Mutations in a nanobody designed against a Halosolutus Lrp/AsnC family regulator

The site on this target, an Lrp/AsnC family transcriptional regulator from Halosolutus, is a largely helical surface where aliphatic side chains lie among acidic ones. A binder has to cover the nonpolar patch while leaving the nearby carboxylates solvated or hydrogen bonded. All structures here are predicted, and every effect on binding comes from a computed interface score rather than a measurement.

Target sequence, possibly one domain of the protein: MGDSDTIDRELLLAVLDESQPATVPDLAASLDAHPMTVERHCERLQRSGEIRQCTGGAYTLSEGVRTDRTAAD

Starting nanobody: QVQLVESGGGLVQAGGSLRLSCTASGYISLFHSMAWYRQAPGKERELVAAIEKDGSTNYADSVKGRFTISRDNTKNTVSLQMDSLKPEDTAVYYCNAELYVPVTGTVLEFWGQGTQVTVSS

The predicted pose of the binder on its target:
């Protein structure tokens, strides 16, 4: 996949909301993406204040950030 | 917000054909399963067709031989070709996607808002 290094922001946030605190390898496994790509997106989301990094390197959603989690199960 | 968007619904005469399409804001290749469901007035939502990541398909008995689900990762779409339509196929058709989350062992499920298919006699 030539230019498929982009991860959908909303999908990343939904996966993080389900599995937080989550490491880059955890997110990469869920998103079927290269860890370096995941890390790049996480760094961007951290700079924008949407996620934050915990001690030990895992990520969580920043307080007050909401995702649409209307999943049935 | 993850969004699935359906298109292709409408009014068609019995015996006719329609092709529904569904796309997502992310790559559909990420989902371990995508499916079409339908809900007729006064009835429960029912599975119509599903396609898994490996390309295997499953169909409701009522549509086998008439409907074909397919995935095109290049166009980022899942489609439902509906042939030999009957009035009984009248329903709102919904696109569904499932993402497996390995670390928790859970499945995230996403739905579209639906597209109306009406088959007149």
């Amino acid at each position: 996949m030539g230019d498929s290094d982009t991860i959908d922001r909303e999908l990343l946030l939904a996966v993080l909301d389900e599995s937080q605190p989550a490491t880059v390898p955890d997110l990469a496994a869920s998103l079927d993406a290269h860890p370096m790509t995941v890390e790049r997106h996480c760094e961007r989301l951290q700079r924008s204040g949407e996620i934050r990094q915990c001690t030990g390197g895992a990520y969580t959603l920043s307080e007050g950030v909401r995702t649409d989690r209307t999943a049935a199960d | 917000q993850v969004q699935l968007v359906e298109s292709g619904g409408g009014l068609v005469q019995a015996g006719g054909s329609l092709r529904l399409s569904c796309t997502a804001s992310g790559y559909i290749s990420l989902f371990h399963s995508m499916a079409w469901y339908r809900q007729a007035p006064g009835k429960e939502r029912e599975l119509v067709a599903a396609i898994e990541k490996d390309g295997s398909t499953n169909y409701a008995d009522s549509v086998k031989g008439r409907f074909t689900i397919s995935r095109d990762n290049t166009k980022n779409t899942v489609s439902l070709q509906m042939d030999s339509l009957k009035p009984e196929d009248t329903a709102v058709y919904y696109c569904n996607a499932e993402l497996y989350v390995p670390v928790t062992g859970t499945v995230l499920e996403f739905w579209g808002q639906g597209t109306q298919v009406t088959v007149s006699s």

Numbering is sequential along each chain, not by an antibody scheme, and residues belong to the nanobody unless marked as the target's. At the start, CDR3 residues L99 and F110 rest against target L11, L108 covers target A14, V15 and E18, and T106 hydrogen bonds to that glutamate. In CDR1, L30 meets target L31 and D32. Each trial mutates the working design, the best so far, and is compared with it.

1. S29N/T106N/L108Y/E109D makes the modelled interaction much weaker. S29 and E109 contribute little direct contact, whereas T106 and L108 both engage target E18. The variant cannot be placed reliably, so crowding by the larger tyrosine is only one possible cause.

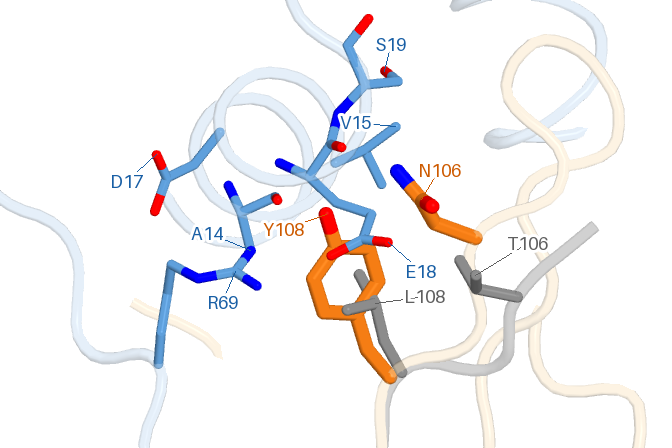
L108Y and T106N are overlaid on the earlier pose near target A14, V15 and E18, with old side chains gray, new ones orange and target residues blue. Only one of the repeated predictions is pictured each time, with dashes for its possible hydrogen bonds; a bond that most other predictions lack is treated as absent in the text.

2. With V103Y/T106I, predicted affinity falls sharply. In CDR3, a large ring replaces the valine beside target D26, and isoleucine lacks the hydroxyl that T106 offers target E18. Either could explain why no dependable binding geometry emerges.

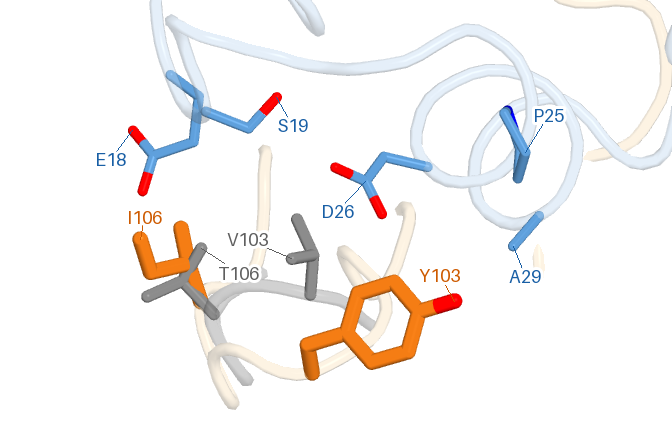
V103Y and T106I are overlaid on the earlier pose near target E18 and D26.

3. Y27F/S29V/Y100R/P102L is far inferior by the score. Of the replaced residues, only P102 has substantial contact, with target A29 and S30. Losing proline may loosen CDR3, though the new arrangement is too uncertain to tell.

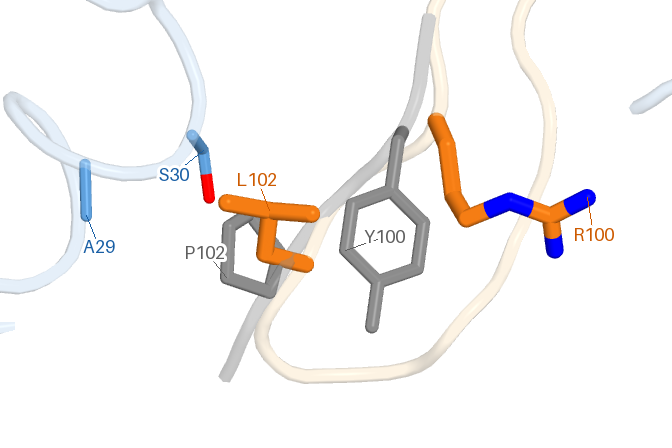
P102L and Y100R appear with target A29 and S30.

4. Y27K/L30F/Y100H/L108D greatly decreases predicted affinity. Aspartate would bring a charge against target A14 and V15, close to the like charge of target E18, while F30 adds bulk near target L31. Without a trustworthy complex, both explanations remain inferences.

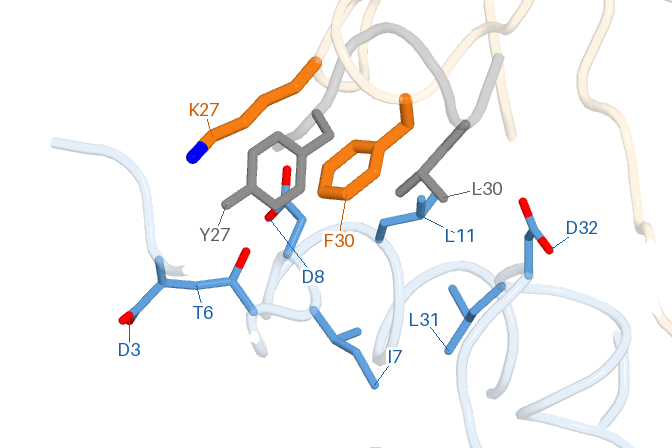
L30F and Y27K appear with target T6, L31 and D32.

5. With L30V/F31Y/E98K/T104S, predicted affinity rises, and this variant becomes the working design. V30 keeps its contact with target L31 and trades target D32 for L11. Y31 also reaches target L11, whereas F31 had no stable partner. In CDR3, S104 shifts from target S19 to a hydrogen bond with target E18. K98 makes no lasting contact, although its charge may suit an acidic target. Fuller burial of target L11 plausibly helps, but no single mutation can be credited.

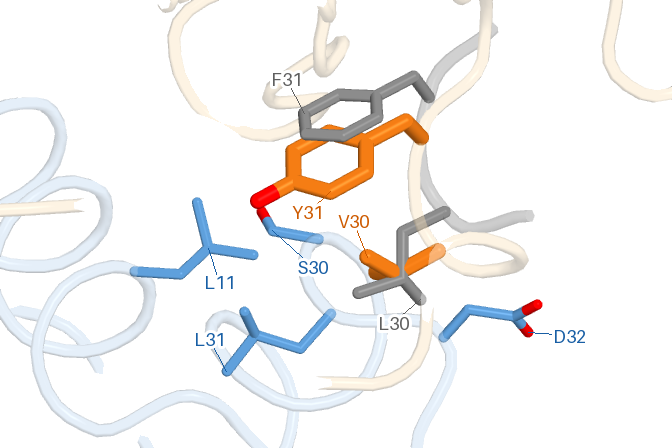
L30V and F31Y appear with target L11, L31 and D32.

6. Y27F/V101Q/T106H/L108E leaves the modelled interaction far weaker. V101, T106 and L108 all surround target E18 in the working design, so that whole environment changes together. The new contacts are unresolved, but repulsion between E108 and target E18 is a reasonable suspect.

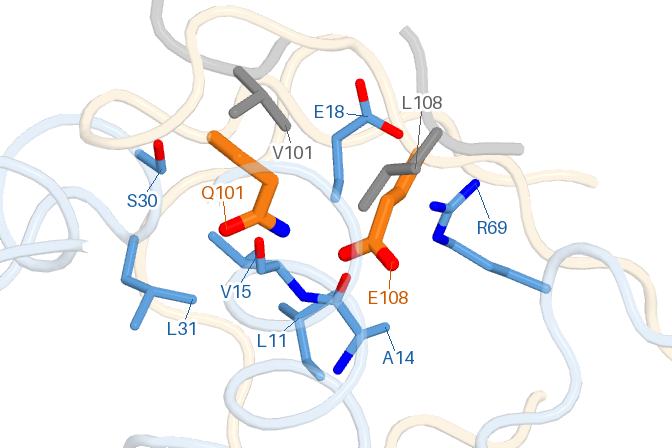
L108E and V101Q are overlaid on the earlier pose near target A14, V15 and E18.

7. For L99F/F110S, predicted affinity decreases steeply. Both original residues touch target L11, and F110 also covers target A14. Serine removes most of that nonpolar cover, and a ring at 99 may fit poorly. No convincing complex is predicted.

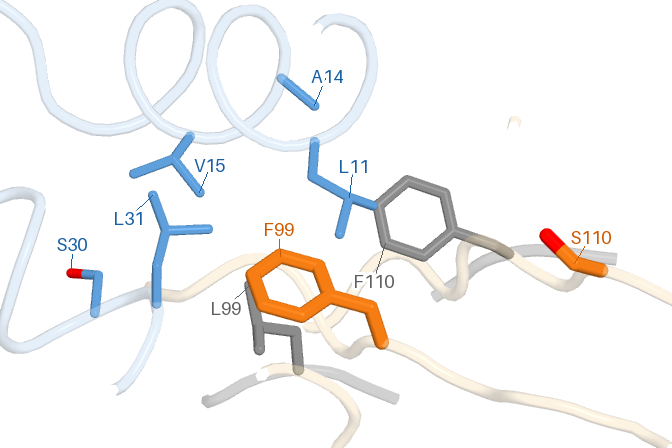
L99F and F110S appear with target L11 and A14.

8. G26L/Y100R/P102Y/S104M proves much inferior by the score. G26 and Y100 only graze the target, but P102 lies against target A29 and S30, and S104 hydrogen bonds to target E18. Losing the proline's rigidity or the serine's hydroxyl could account for the ill-defined binding mode.

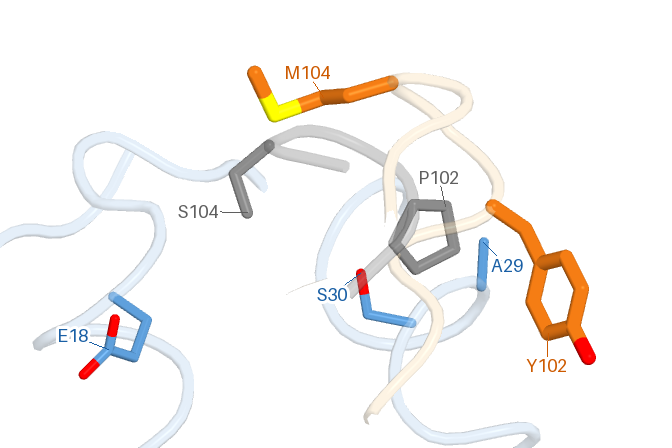
P102Y and S104M appear with target E18, A29 and S30.

9. Y100D/V103A makes the modelled interaction stronger, and both mutations are carried forward. Where Y100 only brushed target S30, D100 forms a backbone hydrogen bond to it, and A103 still touches target D26. S104 gains contact with target S19. Meanwhile, Q1 loses target D68, P102 loses target A29, and S25 gives up its hydrogen bond to target D8. The smaller side chains may let CDR3 settle more favorably, but their effects are not separated.

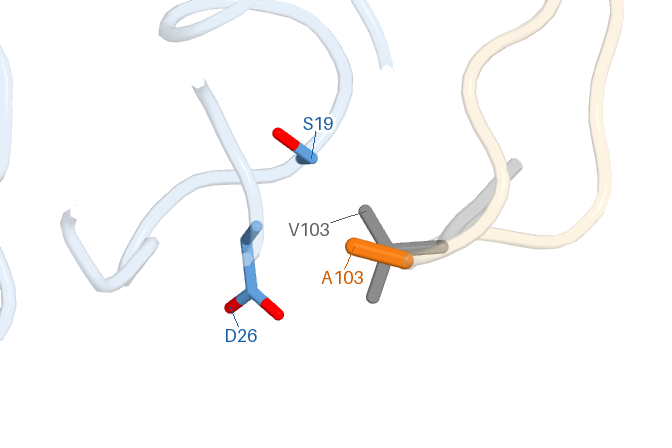
V103A appears with target S19 and D26.

10. After L99N/S104E, predicted affinity falls a long way. A polar amide replaces the leucine against target L11, and a carboxylate replaces the serine beside target S19, near the acidic target E18. Both look chemically mismatched, though no reliable structure confirms this.

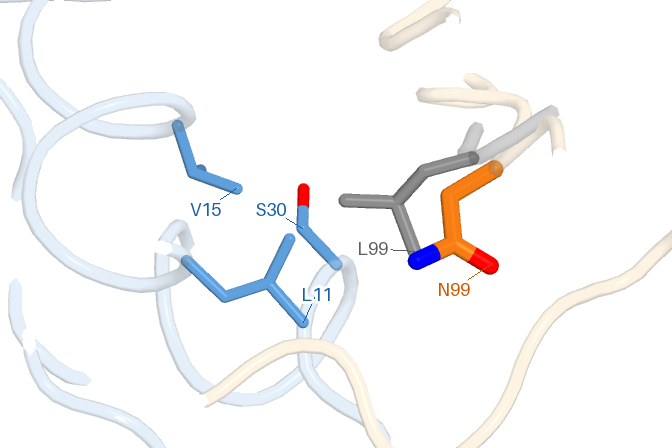
L99N is overlaid on the earlier pose near target L11 and V15.

11. S104G/L108E greatly weakens the modelled interaction, leaving the nanobody's placement uncertain. Glycine removes the side chain next to target S19. As in trials 4 and 6, an acid replaces the leucine over target A14, V15 and E18, which suggests that negative charge is unwelcome there.

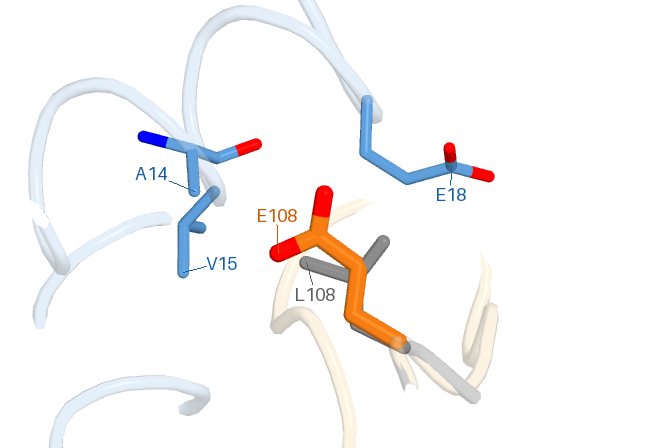
L108E is overlaid on the earlier pose near target A14, V15 and E18.

12. Y31F/T106N is inferior by the score. N106 preserves the hydrogen bond to target E18, but F31 only skims target L11, and D100 loses its backbone bond to target S30. Regained hydrogen bonds, from S25 to target D8 and from S104 to target E18, apparently do not compensate.

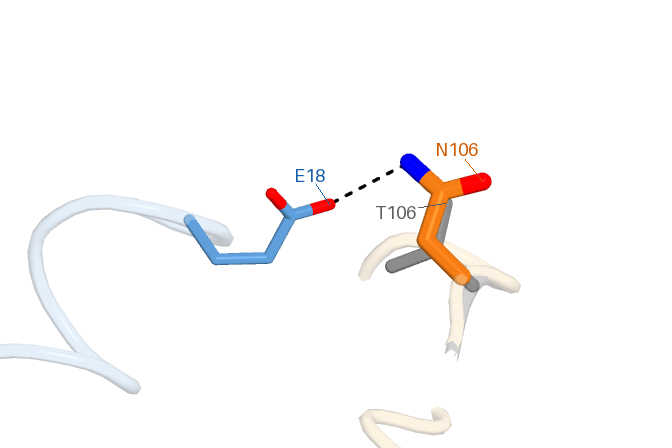
T106N appears with target E18.

13. With T106S/F110Y, predicted affinity decreases sharply. Serine keeps a hydroxyl for target E18 but loses a methyl group, while tyrosine adds a hydroxyl to the ring covering target L11 and A14. Burying that polar group may be costly, but the complex is too poorly defined to show it.

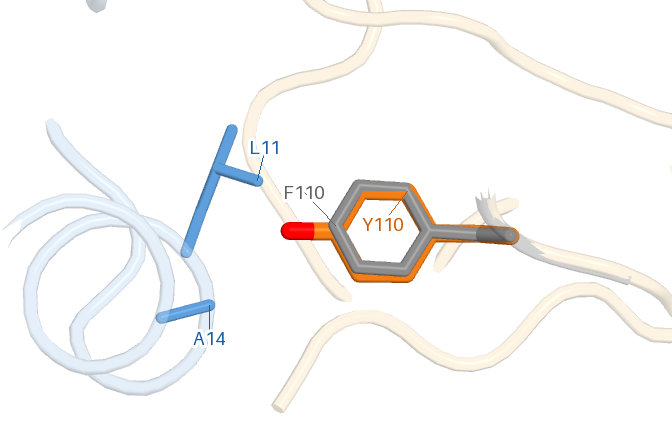
F110Y is overlaid on the earlier pose near target L11 and A14.

14. Y27W/V101T/L108F/F110M gives a much weaker modelled interaction with no settled orientation. Y27 is marginal, near target T6, while the other replaced residues together cover target L11, A14, V15 and E18. F108 and M110 remain nonpolar, so shape may matter as well as hydrophobicity.

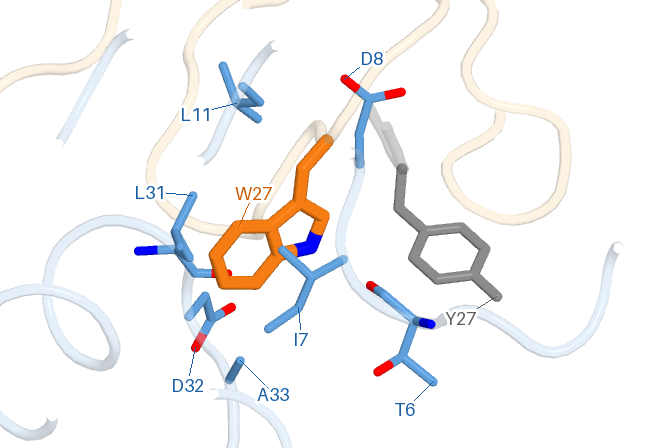
Y27W is overlaid on the earlier pose near target T6, I7 and D8.

15. Y31W/P102G/L108F/F110V is far inferior by the score. Side chains around target L11 and A14 grow at 31 and 108 and shrink at 110, while flexible glycine replaces the proline beside target S30. A poorer fit is plausible, although the new contacts cannot be assigned.

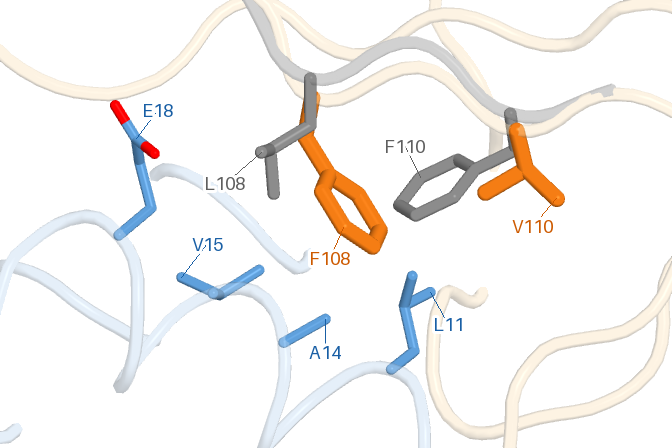
L108F and F110V are overlaid on the earlier pose near target L11, A14 and V15.

16. With L99I/D100N/V101Q/F110V, the modelled interaction gets much weaker. Beta-branched isoleucine and valine may cover target L11 less well than L99 and F110, and glutamine lengthens the side chain against target E18. The prediction offers no firm geometry to check this.

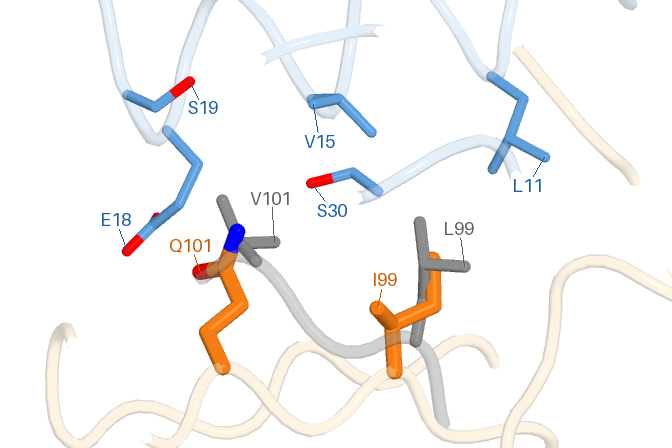
V101Q and L99I are overlaid on the earlier pose near target L11 and E18.

17. G26R/V101Q causes a large fall in predicted affinity, with no credible bound arrangement. Arginine in CDR1 could in principle pair with target D8, which G26 grazes, but the loop may need glycine's flexibility. V101Q also features in trials 6 and 16, hinting that compact valine fits better against target E18.

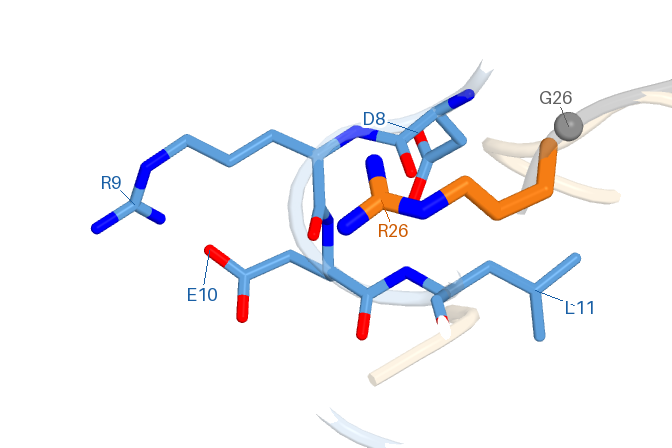
G26R is overlaid on the earlier pose near target D8 and E10.

18. For L99I/D100T/T106S/F110Y, predicted affinity decreases greatly. The pair from trial 13 recurs, joined by changes beside target L11 and S30. Placement is again unreliable, consistent with an interface sensitive to small differences in side-chain shape.

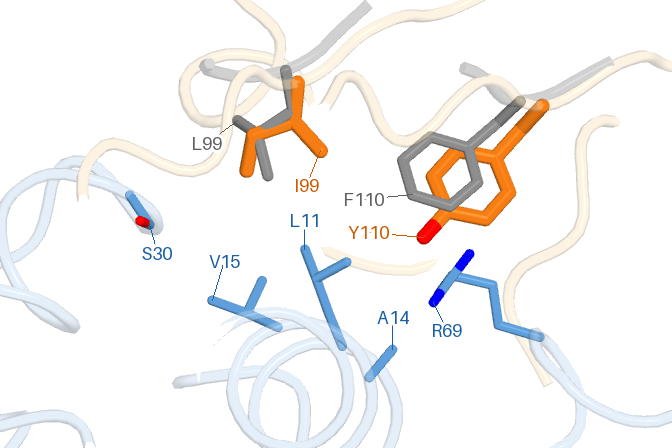
F110Y and L99I appear with target L11, A14 and V15.

The best design overall comes from trial 9 and carries L30V/F31Y/E98K/Y100D/V103A/T104S. It is far superior to the starting nanobody by the score, and its interface is predicted with moderate confidence.

Final sequence: QVQLVESGGGLVQAGGSLRLSCTASGYISVYHSMAWYRQAPGKERELVAAIEKDGSTNYADSVKGRFTISRDNTKNTVSLQMDSLKPEDTAVYYCNAKLDVPASGTVLEFWGQGTQVTVSS

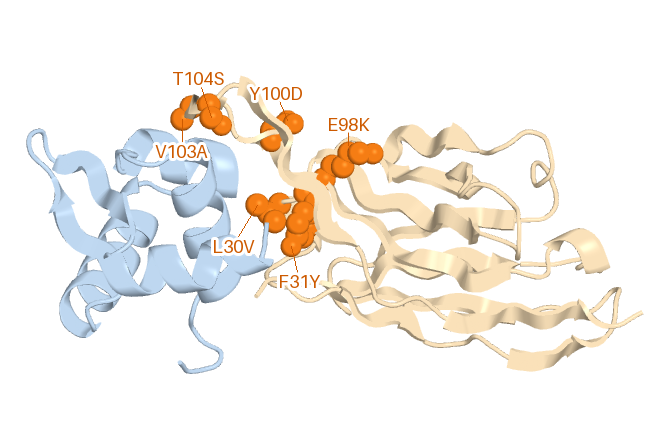
The final complex has the target in pale blue, the nanobody in pale orange and the mutated side chains as orange spheres.

The predictions favor a closely fitted nonpolar cover over target L11, A14 and V15. Leucines at 99 and 108 and phenylalanine at 110 provide it, helped by tyrosine at 31 and framework V2, while V30 extends it to target L31. Beside target E18, they favor compact valine at 101 and a hydrogen-bonding threonine at 106.

Toward the edge, the preferred CDR3 keeps P102 and has small residues at 103 and 104, against target D26 and S19. Polar links complete the modelled interface: backbone hydrogen bonds from Q1 to target E10 and from D100 to target S30, and a salt bridge from K53 in CDR2 to target D32.

Because every trial combines mutations, preferences at single positions are inferred. With that caveat, the predictions favor avoiding acidic or aromatic residues at 108, glutamine at 101, long side chains at 104 and loss of proline at 102. Even conservative replacements of L99, T106 or F110 accompany lower predicted affinity.